Mutating a nanobody against an adhesin head GIN domain protein

The target is a putative auto-transporter adhesin head GIN domain-containing protein from Erythrobacteraceae, possibly a single domain of it: MSFLPRNRLFALTSLPLALGLAGCFDVDMTINGEEGVPLSELDIVGASPVELVLAGSDNVILTHGDTLSIDVEGSDEAVAALRFVLDEKTLGIMREGDMWDGSDAATIRITMPAPSEIVITGSGNIEAQDLAENADISILGSGDFTGGDAEVNSLEVNIGGSGSAKFGTLTAQSLEVTLGGSGSAERLEVNLGGSGGADLSGFKADDAEISIAGSGSVSLQSDGEVEANILGSGSVSVKGDAKCTENAAGSGSLTCSS

The starting binder was a nanobody (VHH) of 120 residues: QVQLQESGGGLVQAGGSLRLSCAASGRISSIMETAWFRQTPGKEREFVAAIIPKGGILLYADSVKGRLTISRGNAKNTVSLQMNVLKPDDTAVYYCAALINQGPQFYDYWGQGTQVTVSS

Co-folded model of the target and the binder:
């Protein structure tokens, strides 16, 4: 026996689950062990989740507020198929039945505290007004996350599929990215201390301001304007056609190359 | 690079139970999803269950829901498949698979498989 099973025979039996498996297989999904309830059965009184999970093809618009509210717009069939999981920390959204079919997407408008975790699995989209001080964004399918202006202490962005995460002005003290898709910001401001670093080589900023106090290193992509302010021996590496300006005190360096 | 090793297979009578384990090593922090598949000789490999740690997401094939349970294992960097009320039709080689990057590839890494045999 010797199939070459990894490369040729798996196409029919090994479809990626995060890219809409429901249309190809009969599967059931749970979020935190629960299958969820229709919105009319969901008890939101006193709830303040900080984690949002979107498992499907629907669209979420997230507004910052202290009291949870949820409003759904869509066809009667789409609204009736939505399922919600709510526990102390997590609001989960999915569909009963054919959950990966994006042809009849609903729009789910949510008011909740600024989230510390956002997960998109499938082709749905999340637009968020605000993020928690320490946040984690994971896109495991082809959906998109759109943030506005975000000021975070730490942000982790994980894109395992072909989706994207886009920001306006992103200001961070720590930023970690792992990208199979694309990540970007119109303006990136990163302020590192100590010996920490940031490998943002798949992340593109239109403009960036990178400040390092210590020996850390940062790498990113930019075609716009990049300013590096380095106190110590740290380094910044920019790939692209950026116009670069370096203000260094010590042995640190800025390298800009295409 | 990630390496996966299954264990816990064996022979069991119908109605019995087995617990399979998948141990991961290497760059395990990059694993986004772990899944179990099974294959009977002469048939295509069949999805069984998956766990996506981010978001607490579990997926099950309809044919196994209620009898098979995927979870994180007790040992660090392991995923378990608890198999209850086993039937002869559950006889197969069980494979663990991991997804790191969903670009043009399906599951990126696979174990060598562990045999489960259910006697009537």
């Amino acid at each position: 026996m010797s199939f070459l099973p990894r490369n040729r025979l798996f196409a029919l039996t090994s479809l990626p689950l995060a890219l809409g498996l429901a249309g190809c297989f009969d599967v059931d999904m749970t979020i935190n062990g629960e299958e969820g309830v229709p919105l009319s059965e969901l008890d939101i009184v006193g709830a303040s989740p900080v984690e949002l999970v979107l498992a499907g093809s629907d669209n979420v618009i997230l507004t910052h507020g202290d009291t949870l509210s949820i409003d759904v717009e869509g066809s009667d069939e789409a609204v009736a198929a939505l399922r919600f999981v709510l526990d102390e920390k997590t609001l989960g959204i999915m569909r009963e039945g054919d959950m990966w079919d994006g042809s009849d997407a609903a729009t789910i408008r949510i008011t909740m505290p600024a989230p510390s975790e956002i997960v998109i699995t499938g082709s749905g989209n999340i637009e968020a007004q605000d993020l928690a001080e320490n946040a984690d964004i994971s896109i495991l399918g082809s959906g998109d996350f759109t943030g506005g202006d975000a000021e975070v202490n730490s942000l982790e962005v994980n894109i395992g599929g072909s989706g994207s995460a886009k920001f306006g002005t992103l200001t961070a003290q720590s930023l970690e990215v792992t990208l199979g898709g694309s990540g970007s910001a119109e303006r990136l401001e990163v302020n590192l201390g100590g010996s920490g670093g940031a490998d943002l080589s798949g992340f593109k900023a239109d403009d960036a301001e990178i400040s390092i106090a210590g020996s850390g290193s940062v790498s990113l992509q930019s075609d716009g304007e990049v300013e590096a302010n380095i106190l110590g021996s740290g380094s910044v590496s920019v790939k692209g056609d950026a116009k670069c300006t370096e203000n260094a005190a010590g042995s640190g360096s800025l390298t800009c190359s295409s | 690079q990630v390496q996966l090793q299954e264990s816990g297979g064996g022979l069991v009578q119908a109605g019995g139970s087995l617990r399979l384990s998948c141990a991961a090593s290497g760059r395990i922090s990059s694993i986004m999803e772990t899944a179990w598949f099974r294959q009977t000789p002469g048939k295509e490999r069949e999805f069984v269950a998956a766990i996506i740690p981010k978001g607490g997401i579990l997926l099950y094939a309809d044919s196994v829901k209620g009898r098979l349970t995927i979870s994180r294992g007790n040992a660090k960097n392991t995923v378990s498949l608890q198999m209850n009320v086993l039937k002869p039709d559950d006889t197969a080689v069980y494979y663990c698979a991991a997804l790191i990057n969903q670009g043009p590839q399906f599951y990126d890494y696979w174990g060598q498989g562990t045999q489960v045999t259910v006697s009537s």

Residues are numbered sequentially along each chain, not by an antibody scheme. All structures and binding effects described here were predicted by computation, and none was measured in a laboratory.

The site had three parts. Along target residues D26 to N32, the binder's CDR2 and adjoining framework made backbone hydrogen bonds, with binder K65 paired to target D28 and E35. On a neighboring surface, binder K54 met target D136 and S138, while binder M32 and Q102 lay against the target's L140 and G160 loops. Finally, the target's largely nonpolar N-terminal segment, from F10 to L17, touched the framework and CDR3. Each trial mutated the binder and was compared with the parent, meaning the best design up to that point.

1. M32Y in CDR1, G55F in CDR2 and Q102L in CDR3 were together predicted to be very harmful. The variant could not be placed reliably on the target, so its contacts are unknown. In the parent, M32 had rested against target L140 and G160, and Q102 had hydrogen-bonded to the backbone of both, which a leucine side chain cannot do. G55 had lightly brushed target I31, N32, V53, E117 and V119, and a phenyl ring may not fit there. No single mutation could be blamed, and the starting design remained the parent.

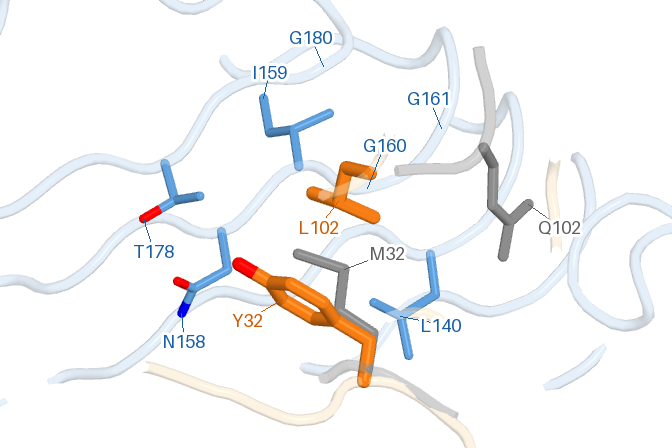
Q102L and M32Y near target L140, G160 and G161, with the variant laid onto the earlier design's pose, old side chains in gray, new ones in orange and target residues in blue. Each close-up shows one of several predicted models, with close polar atoms joined by dashes; some don't hold up in repeat predictions, and the text doesn't count them.

2. G56N, in CDR2, was predicted to be harmless, with no clear gain. The asparagine kept the glycine's backbone hydrogen bond to target N32 and added a further hydrogen bond and side-chain contact with the same residue. Elsewhere, binder Q102 lost its packing against target G160 and G161. Amides are natural partners, but a bond between them often just replaces bonds to water, which may explain the lack of benefit. The parent was kept.

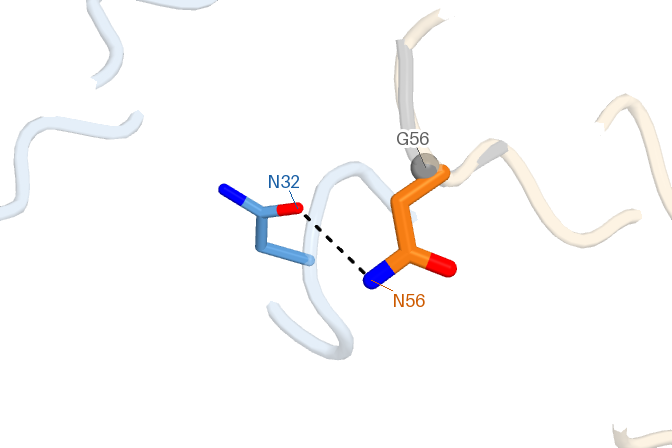
G56N beside target N32.

3. With M32L, the nanobody was predicted to bind about as well as before. Leucine covered target L140 and G160 as methionine had, suggesting that either medium-sized nonpolar side chain suits this CDR1 position. Binder R45 lost contact with target F10, and binder Q102 again lost its packing against the two target glycines, at no evident net cost. The mutation was not retained.

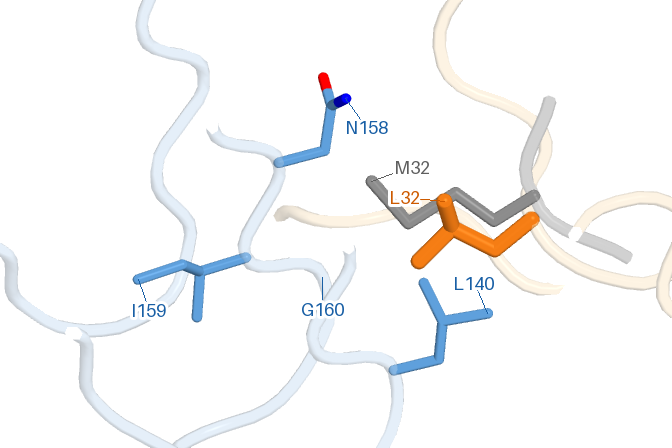
M32L near target L140 and G160.

4. The combination of G56N, Q105L and F106E was expected to enhance affinity. The binder settled into a somewhat different position, with N56 bonding to target N32 as before. In CDR3, Q105 had only grazed target P16, whereas L105 nestled against target L19, G141, G160 and G161. Glycines leave backbone exposed for a nonpolar side chain to cover. Position 106 exchanged contacts with target A11, L15 and P16 for a salt bridge to target R6. Binder I52 also reached target L140 and binder N101 reached target T178, while Q102 lost its packing on the glycine loop. Because G56N alone had been neutral, the CDR3 pair probably contributed, although their effects were not separated. This variant became the parent.

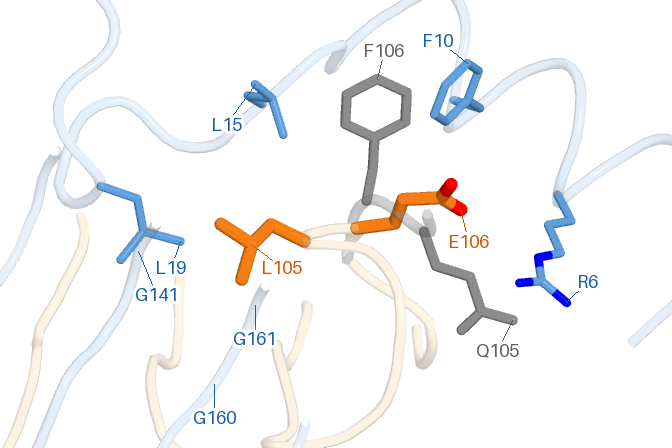
Q105L and F106E near target R6, L19, G160 and G161, with the old binder laid onto the new pose.

5. A variant carrying E33L, L105F and D108Y was predicted to bind worse. Two of the new residues found partners as the binder moved: L33 in CDR1 met target L19, and Y108 in CDR3 lay against target A18 and hydrogen-bonded to its backbone. Binder F47 and N101 also made new contacts. F105, however, had no lasting hold on the target, whereas leucine had fitted between target L19 and the glycines. A rigid ring may suit that space poorly, but the other mutations could share the responsibility. The parent was unchanged.

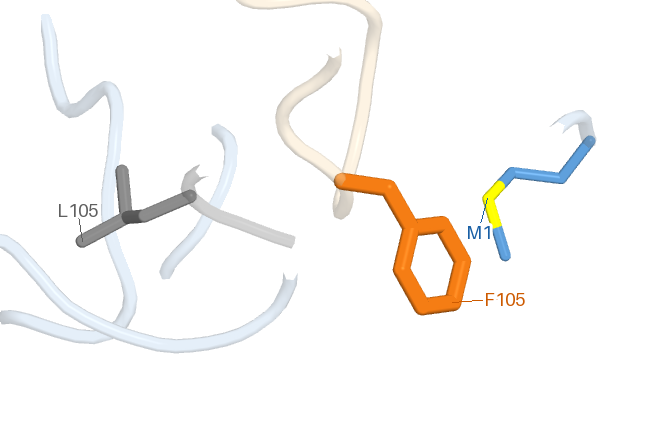
L105F and target M1, with the old binder laid onto the new pose.

6. K54N, in CDR2, was expected to reduce affinity sharply. Lysine had laid its long side chain across target V119 and S138 and formed a salt bridge with target D136. The shorter, uncharged asparagine made a hydrogen bond to target E117 instead. The binder shifted, and its L105 lost contact with target G161. The new bond apparently could not replace lysine's reach and charge, and K54 was kept.

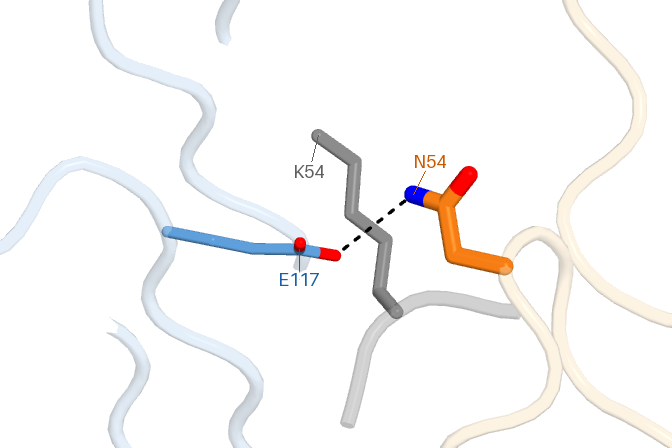
K54N near target E117, with the old binder laid onto the new pose.

7. I52Y in CDR2, with G103S and Y107F in CDR3, was expected to give a weaker binder. Tyrosine kept the isoleucine's contact with target L140 and extended to target T121, but neither S103 nor F107 retained the faint contacts of the residue it replaced. As the binder rearranged, its Q102 bonded to the backbone of target L140, while its M32, N101 and L105 lost touch with target L140, T178 and G161, respectively. The larger residue at 52 may have displaced its neighbors, though this trial could not establish that. All three mutations were dropped.

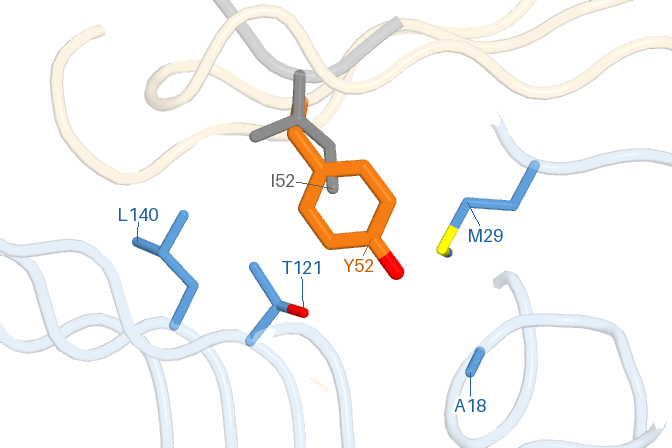
I52Y among target A18, M29, T121 and L140.

8. L58A, in CDR2, was predicted to be helpful. Both leucine and alanine held target T30 through a backbone hydrogen bond, so the large side chain was not needed for that link. Nothing new formed, and binder I52 and N101 lost their contacts with target L140 and T178. The contacts therefore do not explain the gain, although a smaller residue might let the two backbones pair more comfortably. The variant became the parent, now carrying G56N, L58A, Q105L and F106E.

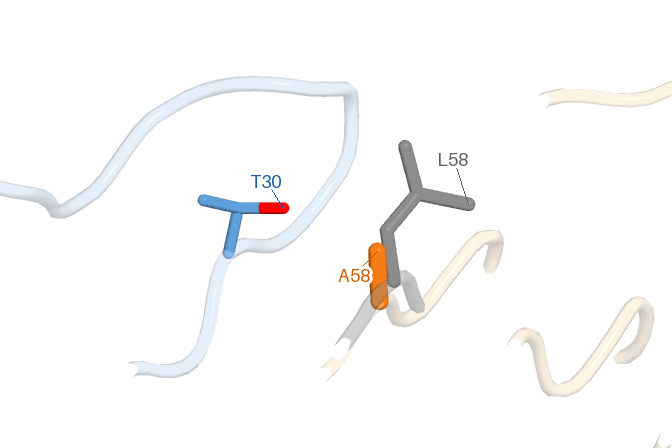
L58A opposite target T30.

9. With G55R, N56R and A58V together, the nanobody was predicted to bind far more weakly. No dependable binding arrangement emerged. All three mutations lay in the stretch of CDR2 that had paired with target T30 and N32. Arginine might seem a good partner for target E117, near position 55, but two long, charged side chains next to K54 could crowd the loop and repel one another. As in trial 1, G55 had been replaced in company with other residues, so its role remained an inference. The parent was retained.

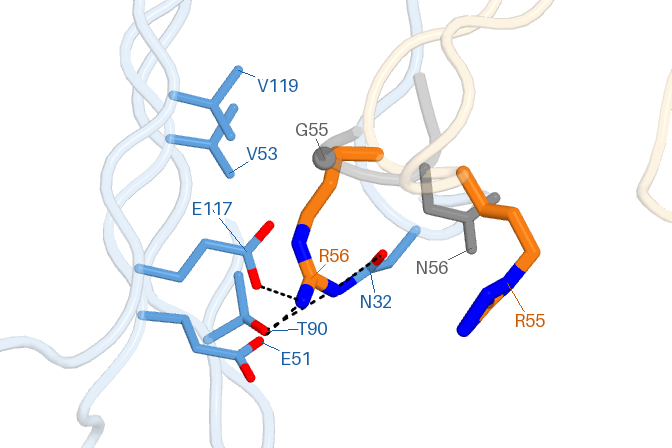
G55R and N56R near target N32, V53, E117 and V119.

10. K54R was predicted to be harmless. Arginine gave up lysine's salt bridge with target D136 and its contacts with target V119 and L140. In exchange, it paired with target E156, hydrogen-bonded to target S138 and lay against target S138 and N158. Binder R45 lost contact with target L9. Set beside K54N, this suggested that a long, positive side chain mattered more than which acidic residue it reached. With no clear advantage to arginine, lysine stayed.

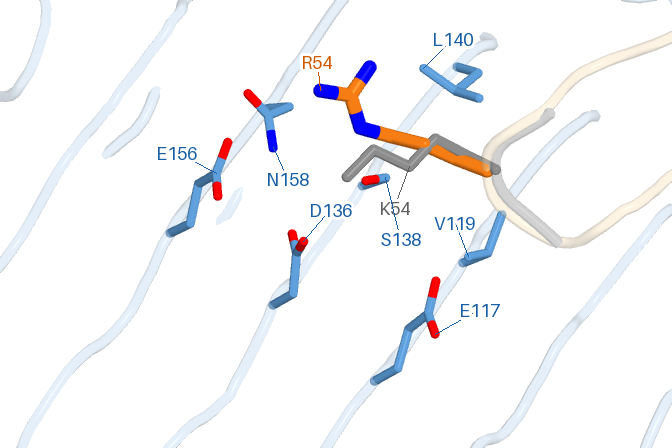
K54R among target D136, S138, E156 and N158.

11. E106N, in CDR3, was expected to leave affinity about the same. In the current parent, E106 rested against target S14 and no longer formed the salt bridge with target R6. Asparagine made no persistent contact, while binder Y107 gained target L15 and binder R45 lost target L9. The negative charge thus seemed dispensable in this parent, which pointed indirectly to L105 as the more useful change in trial 4. E106 was kept.

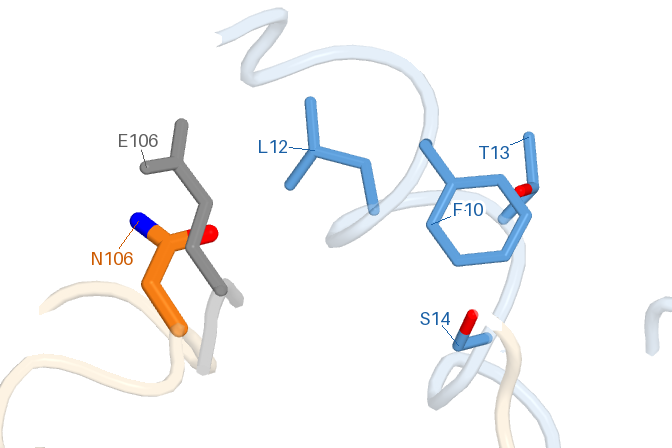
E106N near target F10, T13 and S14.

12. The CDR2 mutation L59Y was predicted to bind neither better nor worse. Leucine had touched target A18 and M29. Tyrosine kept M29, exchanged A18 for target V27 and hydrogen-bonded to the backbone of target P16, while binder D62 lost its backbone bond to target D26. This nonpolar patch appeared to have room for a ring, with gains and losses roughly cancelling. The parent stood.

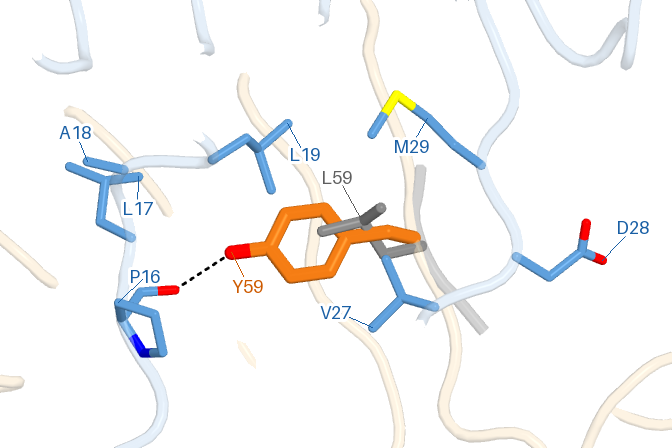
L59Y among target P16, A18, V27 and M29.

13. K54S was predicted to be very harmful. Serine only skimmed target E117 and V119, losing the salt bridge to target D136 and the close contact with target V119, S138 and L140. The binder moved, bringing its I52 to target L140 and its L59 to target V27, but loosening N56 against target N32 and R45 against target L9. Both short, neutral replacements of K54 had now fared poorly where arginine had been tolerated. Length and charge had changed together, so either or both could matter. The mutation was discarded.

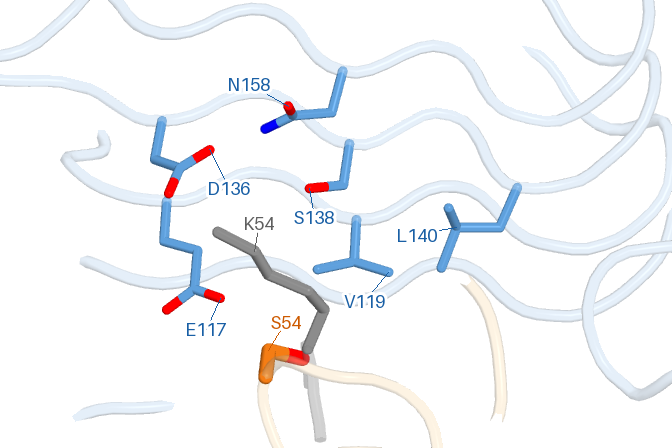
K54S near target E117, V119, D136 and S138.

14. D108F, in CDR3, was expected to have little effect on affinity. Aspartate had made only glancing contact with target R6. Phenylalanine lay against target L15, the binder shifted, and its R45 lost target L9. As with E106N, rearranging contacts along the target's N-terminal segment seemed to count for little. D108 was retained.

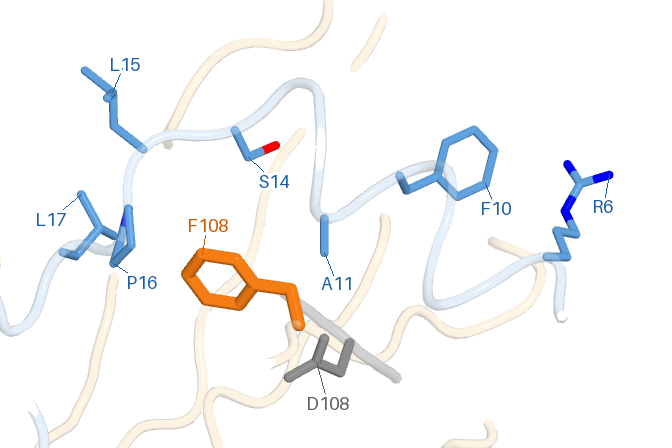
D108F near target R6 and L15.

15. E33M, G55E and Q102R together were expected to produce a much weaker binder. The complex could not be modelled with confidence. In the parent, E33 had just brushed target P16 to A18, and Q102 had no consistent partner. Glutamate at 55 would put both bulk and negative charge near target E117. G55 was the only position changed in all three trials that yielded no reliable complex, which made it the leading suspect, although it was never mutated alone. The parent was kept.

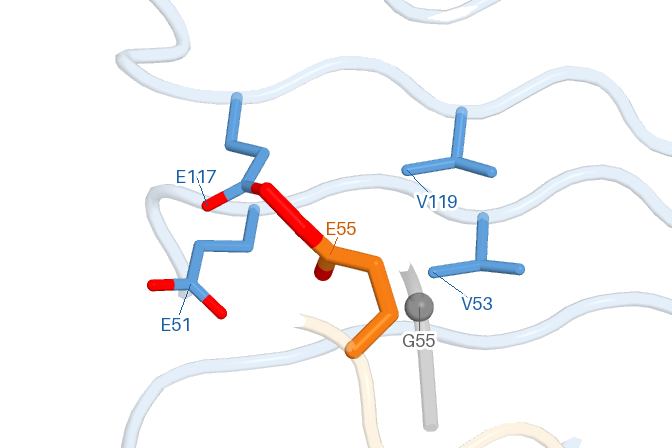
G55E near target E51, V53, E117 and V119.

The best design overall was the one from trial 8, carrying G56N, L58A, Q105L and F106E. It was predicted to bind better than the starting nanobody, with moderate confidence in the modelled interface. Its sequence was: QVQLQESGGGLVQAGGSLRLSCAASGRISSIMETAWFRQTPGKEREFVAAIIPKGNIALYADSVKGRLTISRGNAKNTVSLQMNVLKPDDTAVYYCAALINQGPLEYDYWGQGTQVTVSS

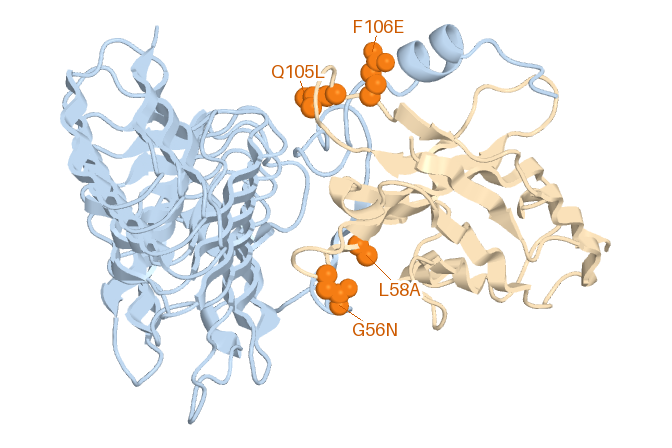
The whole final complex, with the target in pale blue, the binder in pale orange and the side chains that differ from the start as orange spheres.

For this target, the predictions favor a binder whose residues 56, 58, 60 and 62 pair through their backbone with target N32, T30, D28 and D26. Alanine is preferred to leucine at 58, and either glycine or asparagine serves at 56. Binder position 54 calls for a long, positive side chain, lysine or arginine, that can reach target D136 or E156. Nonpolar contacts surround this core: methionine or leucine at binder 32 against target L140 and G160, leucine or tyrosine at 59 against target M29, and probably leucine at 105 against target L19. Binder I57, against target M29, V53 and T121, and binder K65, paired with target D28, also belong to the interface but were never varied. Binder positions 106 and 108 appear tolerant.

The predictions argue most clearly against short, neutral residues at binder position 54. They also favor keeping glycine at 55 and, more tentatively, avoiding aromatic rings at 52 and 105, although the evidence at these three positions comes only from combined mutations.